Interviewer: The target is a four helix bundle protein from Bacteroidota.

Its sequence is: MAKIEKFEDLEIWNKSREICIDIETFFETTNLGKRFSMKDQMDRSSGSIMDNIAEGFERNGNREFVNFLSFSKGSCGELKSQLYRALDKNLISQSEFDNLSVKIELVKNKIGAFMKYLNSTEIKGLKFNNKQ

The starting minibinder is: ERLTANYIIDKLIAFYVFEDDDGDGVFVNIYLIRRKEDKDPNKTFYAVEIIEGEVYDDDGPVIIEYIFLKDKKEVDEYEKWLEDYINR

Folding the sequences together gives this model.
Amino acid sequence: MAKIEKFEDLEIWNKSREICIDIETFFETTNLGKRFSMKDQMDRSSGSIMDNIAEGFERNGNREFVNFLSFSKGSCGELKSQLYRALDKNLISQSEFDNLSVKIELVKNKIGAFMKYLNSTEIKGLKFNNKQ
Amino acid sequence: ERLTANYIIDKLIAFYVFEDDDGDGVFVNIYLIRRKEDKDPNKTFYAVEIIEGEVYDDDGPVIIEYIFLKDKKEVDEYEKWLEDYINR
Repeated sequence: MAKIEKFEDLEIWNKSREICIDIETFFETTNLGKRFSMKDQMDRSSGSIMDNIAEGFERNGNREFVNFLSFSKGSCGELKSQLYRALDKNLISQSEFDNLSVKIELVKNKIGAFMKYLNSTEIKGLKFNNKQ
Repeated sequence: ERLTANYIIDKLIAFYVFEDDDGDGVFVNIYLIRRKEDKDPNKTFYAVEIIEGEVYDDDGPVIIEYIFLKDKKEVDEYEKWLEDYINR
């Protein structure tokens, strides 16, 4: 990981993007894609992980960024719950569940670490400039 | 030992994130600073703030370390070192 200048530089955003790609692959390759209500719910949950990171980054305050990151973290939990439902309905395999569940958990934990960092720093935003 | 006890942070110069596969995160801020008690507002320094914490313990402690740099040349040298360290 390197210098952070834009949200595309964040590993949490890039890893959440990978999750969204994997979810789309599930829609195309498993019976999950035929369950339109679950498909719609999972598309929204996975997208919310990725999009809330980007929106929080574009806001100029660490407190606001933390709030958006908390929404992303919540969407990780929501998506994992939906994966359990898909598994229990035999829409995806145990192997497919295990592989994506590991990725979701890793992203959730990294979002938590980023929130701890934002709460630990003494500046109020990543674009901080004390020209008052 | 908070940085703002003795210093004013004027600007965030750079922000780096290092994340390993074990879930530990290291975050590096580089600040433009000046001393609170110094009357010359142009007498500025730089501070590197290094924040480390365990990912899996939301309430766990963070370790915060500071490195002080005297001018932009030292910042450029530190950033070069940091980028070389990342690429190992």

Designer: Every structure and binding effect here is inferred by computation, not observed.

Interviewer: Does changing the binder's isoleucine 51 to arginine and glutamate 79 to proline compromise binding?

Designer: No, predicted binding about matches the starting design, which stays the baseline. On the third strand, Ile51 rests against the target's Tyr117, Ser120 and Thr121. Arginine keeps Tyr117 and hydrogen-bonds to Ser120, but leaves Thr121. In the binder's helix, proline removes a salt bridge to target Lys3. Gains and losses may cancel, though neither change is seen alone.

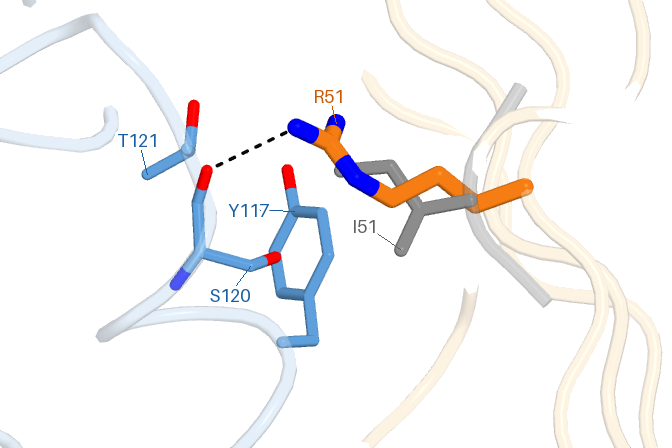
Isoleucine 51 to arginine, with the old side chain gray, the new one orange, and target Tyr117, Ser120 and Thr121 blue. Throughout, dashed lines are the polar contacts of just the one model drawn; some don't hold up in repeat predictions, and the text doesn't count them.

Interviewer: How does glutamate 65 to arginine compare with the baseline in affinity?

Designer: It is predicted to outperform it, and becomes the new baseline. Neither side chain at this fourth-strand position makes a lasting target contact. Elsewhere, binder Tyr16 gains contact with target Ala2, while binder Gly60 loses a hydrogen bond to target Lys116. These shifts don't clearly explain the improvement.

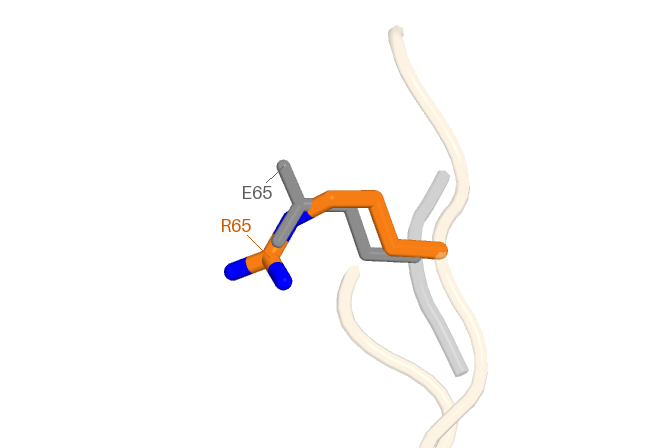
Glutamate 65 to arginine, with no target residue near enough to show.

Interviewer: Is the asparagine 6 to lysine variant worth synthesizing for tighter binding?

Designer: Probably not; modelled binding looks unchanged, so Asn6 stays. Neither residue engages the target from this loop, which may be why the added charge matters little.

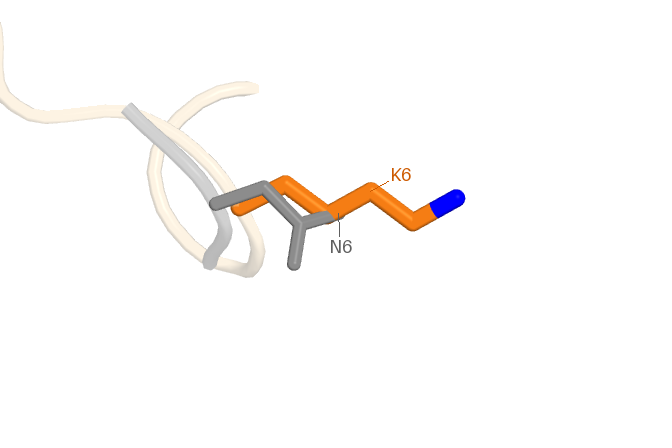
Asparagine 6 to lysine, with no target residue within drawing range.

Interviewer: Does the tyrosine 16 to phenylalanine variant bind more tightly than the baseline?

Designer: No, about as tightly in the predictions, and Tyr16 remains. Both rings reach from the first strand to the target's Ala2 and Lys3, suggesting that tyrosine's hydroxyl is dispensable.

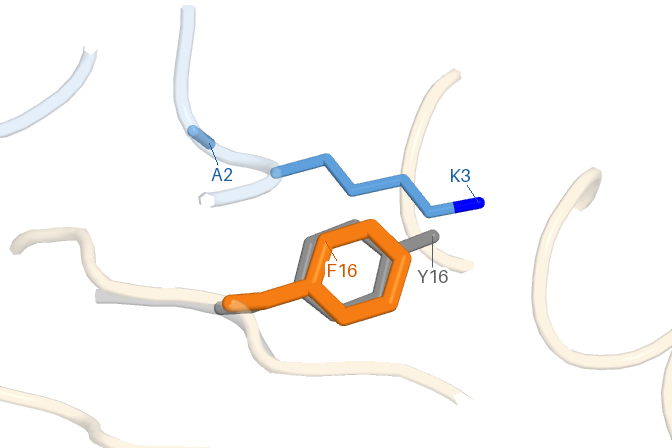
Tyrosine 16 to phenylalanine, beside target Ala2 and Lys3.

Interviewer: I claim that valine 62 to glutamate makes a better binder. Agree or disagree?

Designer: Disagree; it is computed to be about equal, so Val62 stays. This loop residue leans on target Lys116. Glutamate could in principle pair with that positive charge, but it only keeps the packing, without a salt bridge. Meanwhile, binder Asn29 and Tyr31 lose hydrogen bonds to target Thr121.

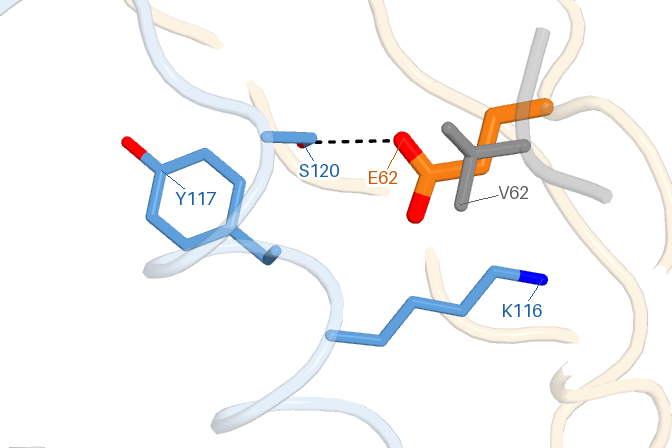
Valine 62 to glutamate, with target Lys116, Tyr117 and Ser120.

Interviewer: If the baseline acquires threonine 4 to lysine, which way does binding move?

Designer: Probably nowhere; the prediction stays flat and Thr4 is retained. This loop threonine hydrogen-bonds to target Glu122 through both backbone and side chain. Lysine instead lies against Glu122 and bonds to its backbone, apparently exchanging one grip for a comparable one.

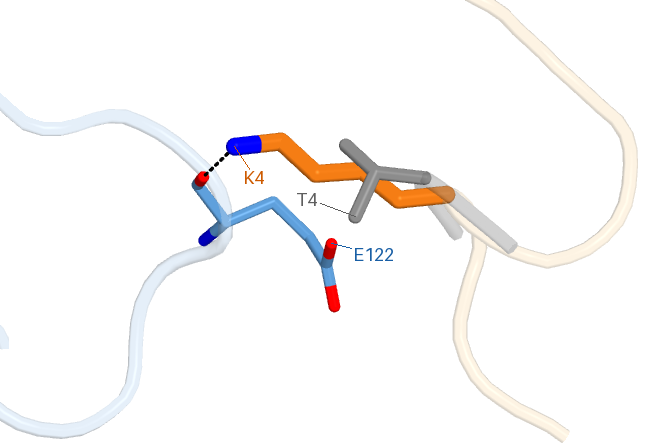
Threonine 4 to lysine, next to target Glu122.

Interviewer: Does phenylalanine 27 to tyrosine compromise binding?

Designer: Yes, predicted binding weakens, so Phe27 stays. From the second strand, its ring nestles against Ala113, Phe114 and Tyr117 on a target helix. Tyrosine keeps the aromatic neighbours but loses Ala113, and binder Ile51 loses contact with target Ser120. A hydroxyl needs room and is costly to take out of water, so I infer that it suits this largely nonpolar patch poorly.

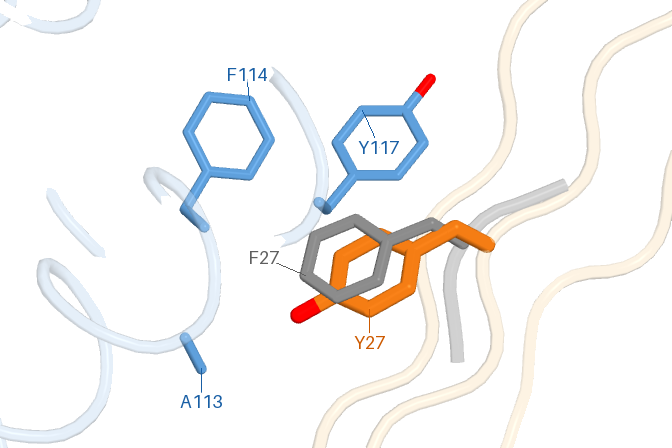
Phenylalanine 27 to tyrosine, among target Ala113, Phe114 and Tyr117.

Interviewer: How does a variant with aspartate 10 to methionine and aspartate 58 to glutamate compare?

Designer: Its expected affinity closely matches the baseline, and neither change is kept. Position 10, on the first strand, bonds backbone to backbone with target Asn130 whichever of the two side chains it carries. At loop position 58, either acid forms a salt bridge with target Lys73. Preserving those interactions probably accounts for the tie.

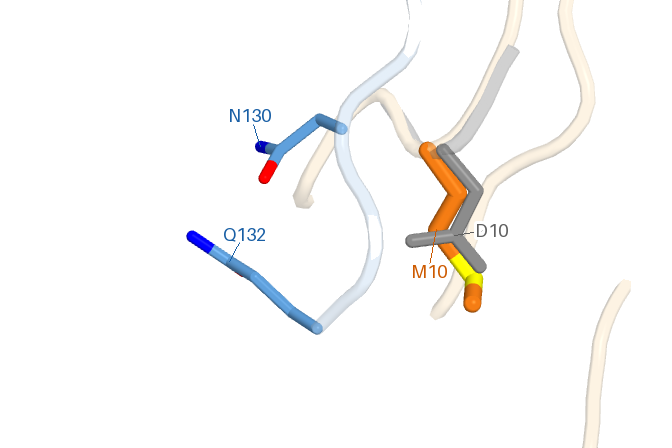
Aspartate 10 to methionine, near target Asn130 and Gln132.

Interviewer: Is aspartate 57 to tyrosine worth making if I want tighter binding?

Designer: Probably not; computed binding is about the same, so Asp57 remains. This loop position hydrogen-bonds to target Lys116 through its backbone, as tyrosine also does. The ring finds no partner of its own, and binder Val55 loses contact with target Lys110.

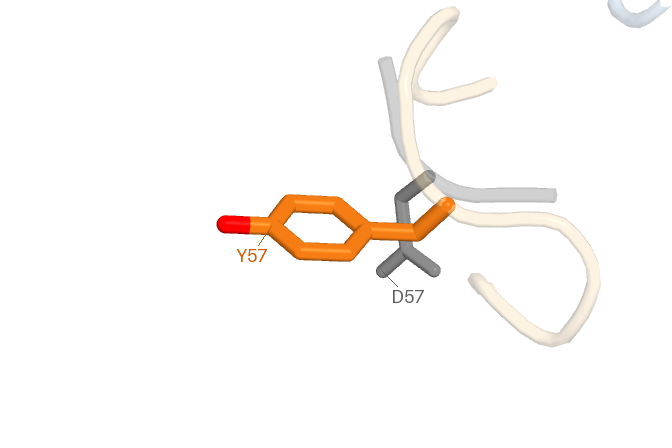
Aspartate 57 to tyrosine, with no target residue close enough to draw.

Interviewer: With phenylalanine 27 to tyrosine and tyrosine 56 to valine together, does the binder hold more tightly?

Designer: No, less tightly by prediction, and both are dropped. Tyr27 again loses target Ala113. In the loop, Tyr56 rests on target Asn109, which the smaller valine only grazes. Since Tyr27 is unfavorable alone, I can't say that valine adds to the damage.

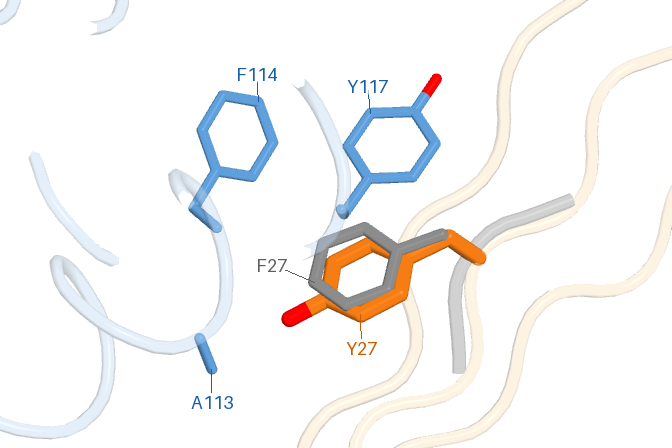
Phenylalanine 27 to tyrosine, facing target Ala113, Phe114 and Tyr117.

Interviewer: Suppose I claim that glycine 25 to serine gives a better binder. Do you agree?

Designer: I agree; it is predicted to bind better, and Ser25 joins the baseline. Glycine has no persistent target contact, while serine just brushes the target's Lys110 and Ala113. So light a touch is a thin explanation. Serine may also steady the second strand, since glycine is unusually flexible and generally a poor strand former.

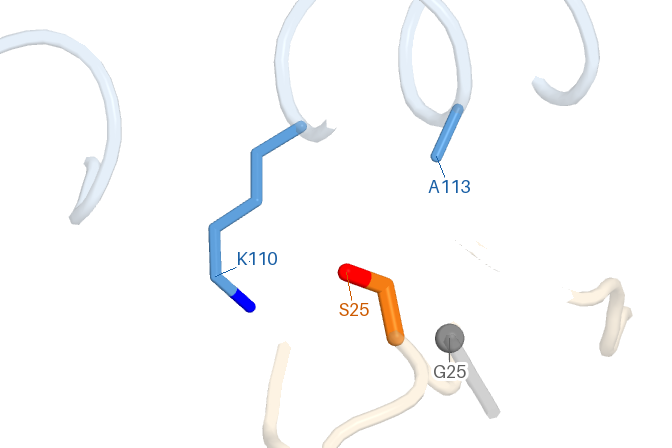
Glycine 25 to serine, near target Lys110 and Ala113.

Interviewer: If the baseline now takes asparagine 29 to serine, where does binding go?

Designer: Upward, according to the predictions, so Ser29 is carried forward. On the second strand, Asn29 both presses against target Tyr117 and hydrogen-bonds to it. Serine keeps only the bond. Binder Glu49 gains packing against target Thr121, although binder Leu12 loses its backbone pairing with target Phe128. Perhaps the shorter side chain supplies the useful bond while letting its neighbours settle.

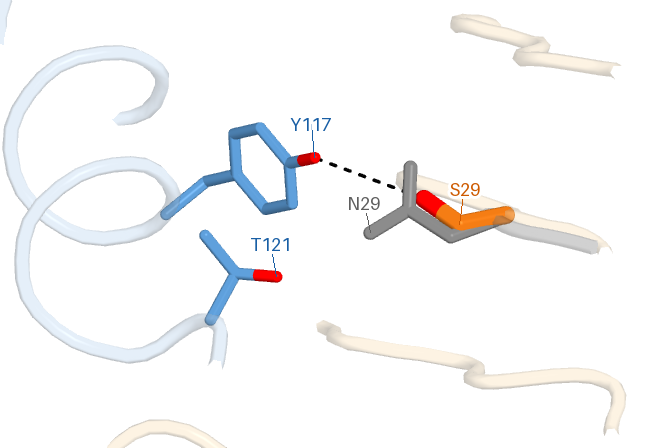
Asparagine 29 to serine, with target Tyr117 and Thr121.

Interviewer: Do aspartate 10 to lysine and glycine 53 to valine together compromise binding?

Designer: No, they are a predicted improvement, and both enter the baseline. Position 10 trades its backbone pairing with target Asn130 for a backbone hydrogen bond to Asn129. On the third strand, Gly53 scarcely reaches target Lys116, whereas valine sits against both Lys116 and Ala113. Binder Tyr56 also picks up target Leu106, and backbone bonding to Lys116 shifts from binder Glu54 and Asp57 to Asp58. Valine favors strands and adds nonpolar surface, a plausible benefit, but the credit can't be divided between the changes.

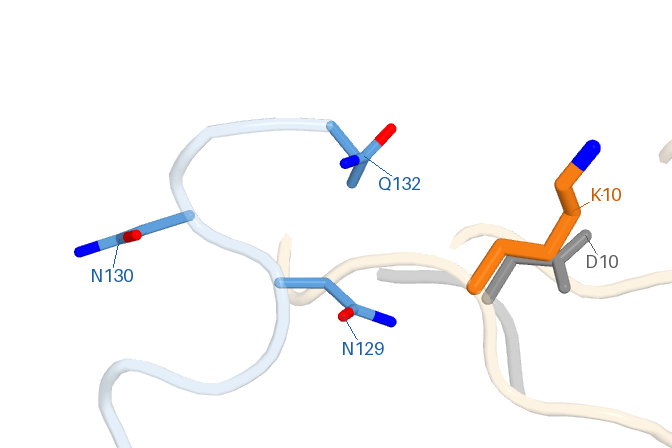
Aspartate 10 to lysine, beside target Asn129, Asn130 and Gln132.

Interviewer: How does the variant with leucine 3 to arginine and phenylalanine 15 to aspartate compare in affinity?

Designer: It is predicted to fall far short of the baseline, and is discarded. Phe15, on the first strand, fits among the target's Ile4, Phe114, Tyr117 and Leu126. Aspartate keeps the backbone pairing and packing with Ile4 but loses the rest. In the opening loop, Arg3 gives up leucine's contact with target Glu122, and binder Arg2 and Thr4 lose interactions there too. Putting a short, charged side chain into a hydrophobic cluster is the likelier cause, though no variant isolates it.

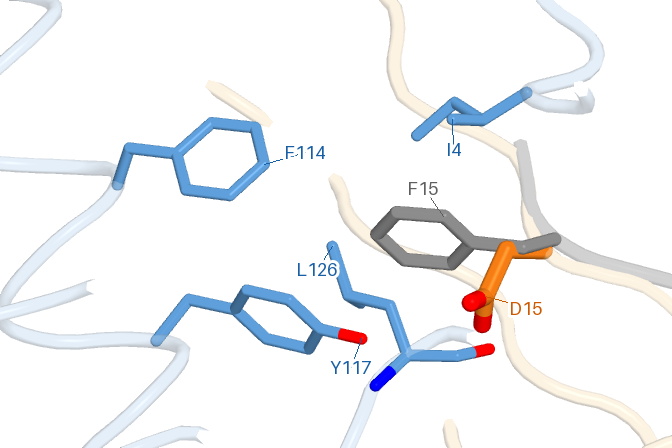
Phenylalanine 15 to aspartate, among target Ile4, Phe114, Tyr117 and Leu126.

Interviewer: Is phenylalanine 27 to tyrosine with serine 29 to asparagine worth synthesizing?

Designer: No, it is expected to bind worse, so the baseline stands. Tyr27 now hydrogen-bonds to the backbone of target Phe114, yet still loses Ala113. Asn29 regains packing against target Tyr117 and adds a bond to Thr121. Each residue is already the less favored choice in a single-change comparison, and the extra hydrogen bonds apparently don't compensate.

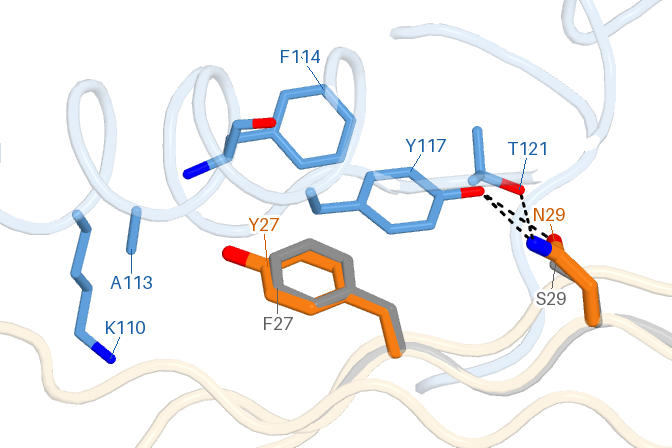
Phenylalanine 27 to tyrosine and serine 29 to asparagine, with target Lys110, Ala113, Phe114, Tyr117 and Thr121.

Interviewer: Does leucine 3 to phenylalanine give tighter binding?

Designer: No, modelled binding is about as tight, and Leu3 stays. Either side chain lies against target Glu122. Binder Arg2 loses its packing there and Thr4 its hydrogen bonds, while binder Asp57 regains a backbone bond to target Lys116. The exact arrangement around Glu122 seems negotiable.

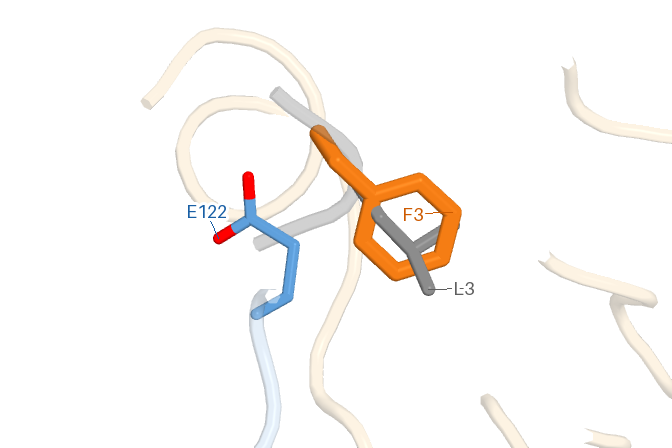
Leucine 3 to phenylalanine, alongside target Glu122.

Interviewer: My claim is that valine 53 to tyrosine makes a better binder. Agree or disagree?

Designer: Disagree; it is predicted to bind worse, so Val53 remains. Valine contacts the target's Ala113 and Lys116. Tyrosine keeps Lys116, reaches Tyr117 and hydrogen-bonds to Ser120, but abandons Ala113. Despite some gains elsewhere, binder Tyr31 and Glu49 also lose their hydrogen bonds to target Thr121. The large ring may shift the sheet's fit against the target helix.

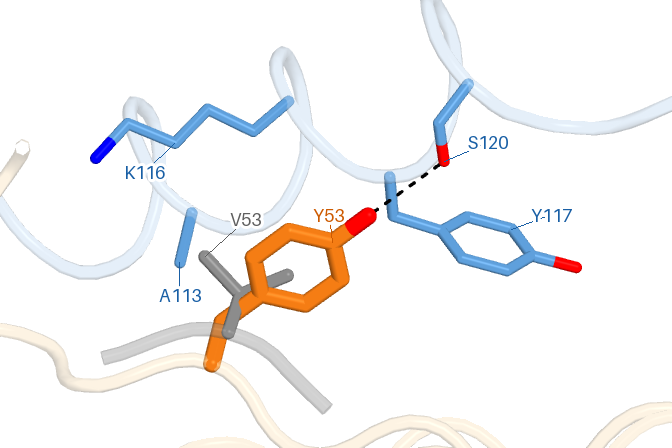
Valine 53 to tyrosine, with target Ala113, Lys116, Tyr117 and Ser120.

Interviewer: Which design comes out best overall?

Designer: The one combining glutamate 65 to arginine, glycine 25 to serine, asparagine 29 to serine, aspartate 10 to lysine and glycine 53 to valine. It is predicted to bind far better than the start, with a confidently modelled interface.

Its sequence is: ERLTANYIIKKLIAFYVFEDDDGDSVFVSIYLIRRKEDKDPNKTFYAVEIIEVEVYDDDGPVIIRYIFLKDKKEVDEYEKWLEDYINR

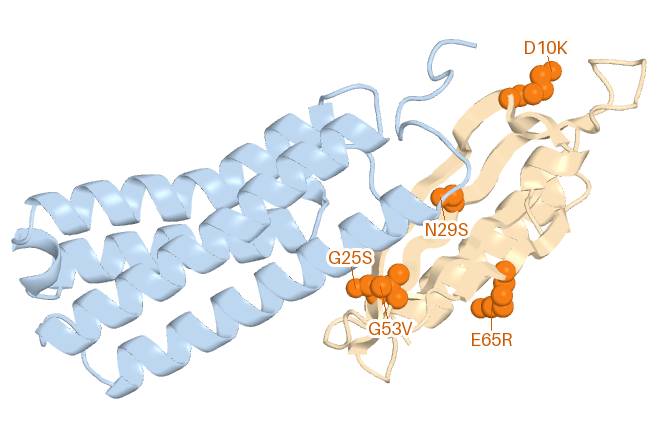
The whole final complex, with the target pale blue, the binder pale orange and side chains that differ from the start as orange spheres.

Interviewer: What does this target want from a binder?

Designer: The predictions favor a sheet with a nonpolar center. Binder Phe15 and Phe27 together cover the target's Ile4, Ala113, Phe114, Tyr117 and Leu126, while the backbones of binder Phe15 and Val17 pair with target Ile4 and Ala2.

Around that center they favor compact side chains: serine at binder position 25, serine at 29 to bond with target Tyr117, and valine over tyrosine at 53. Binder Tyr31, Glu49 and Ile51 hold the area around target Thr121. Binder Arg65 helps for unclear reasons, and Lys10 is supported only alongside Val53.

They argue against tyrosine at binder positions 27 or 53, both of which lose target Ala113, and probably against aspartate at 15. The loops facing target Lys116 and Glu122 tolerate several substitutions without benefiting. Above all, the predictions favor keeping the central nonpolar fit over trading it for new hydrogen bonds.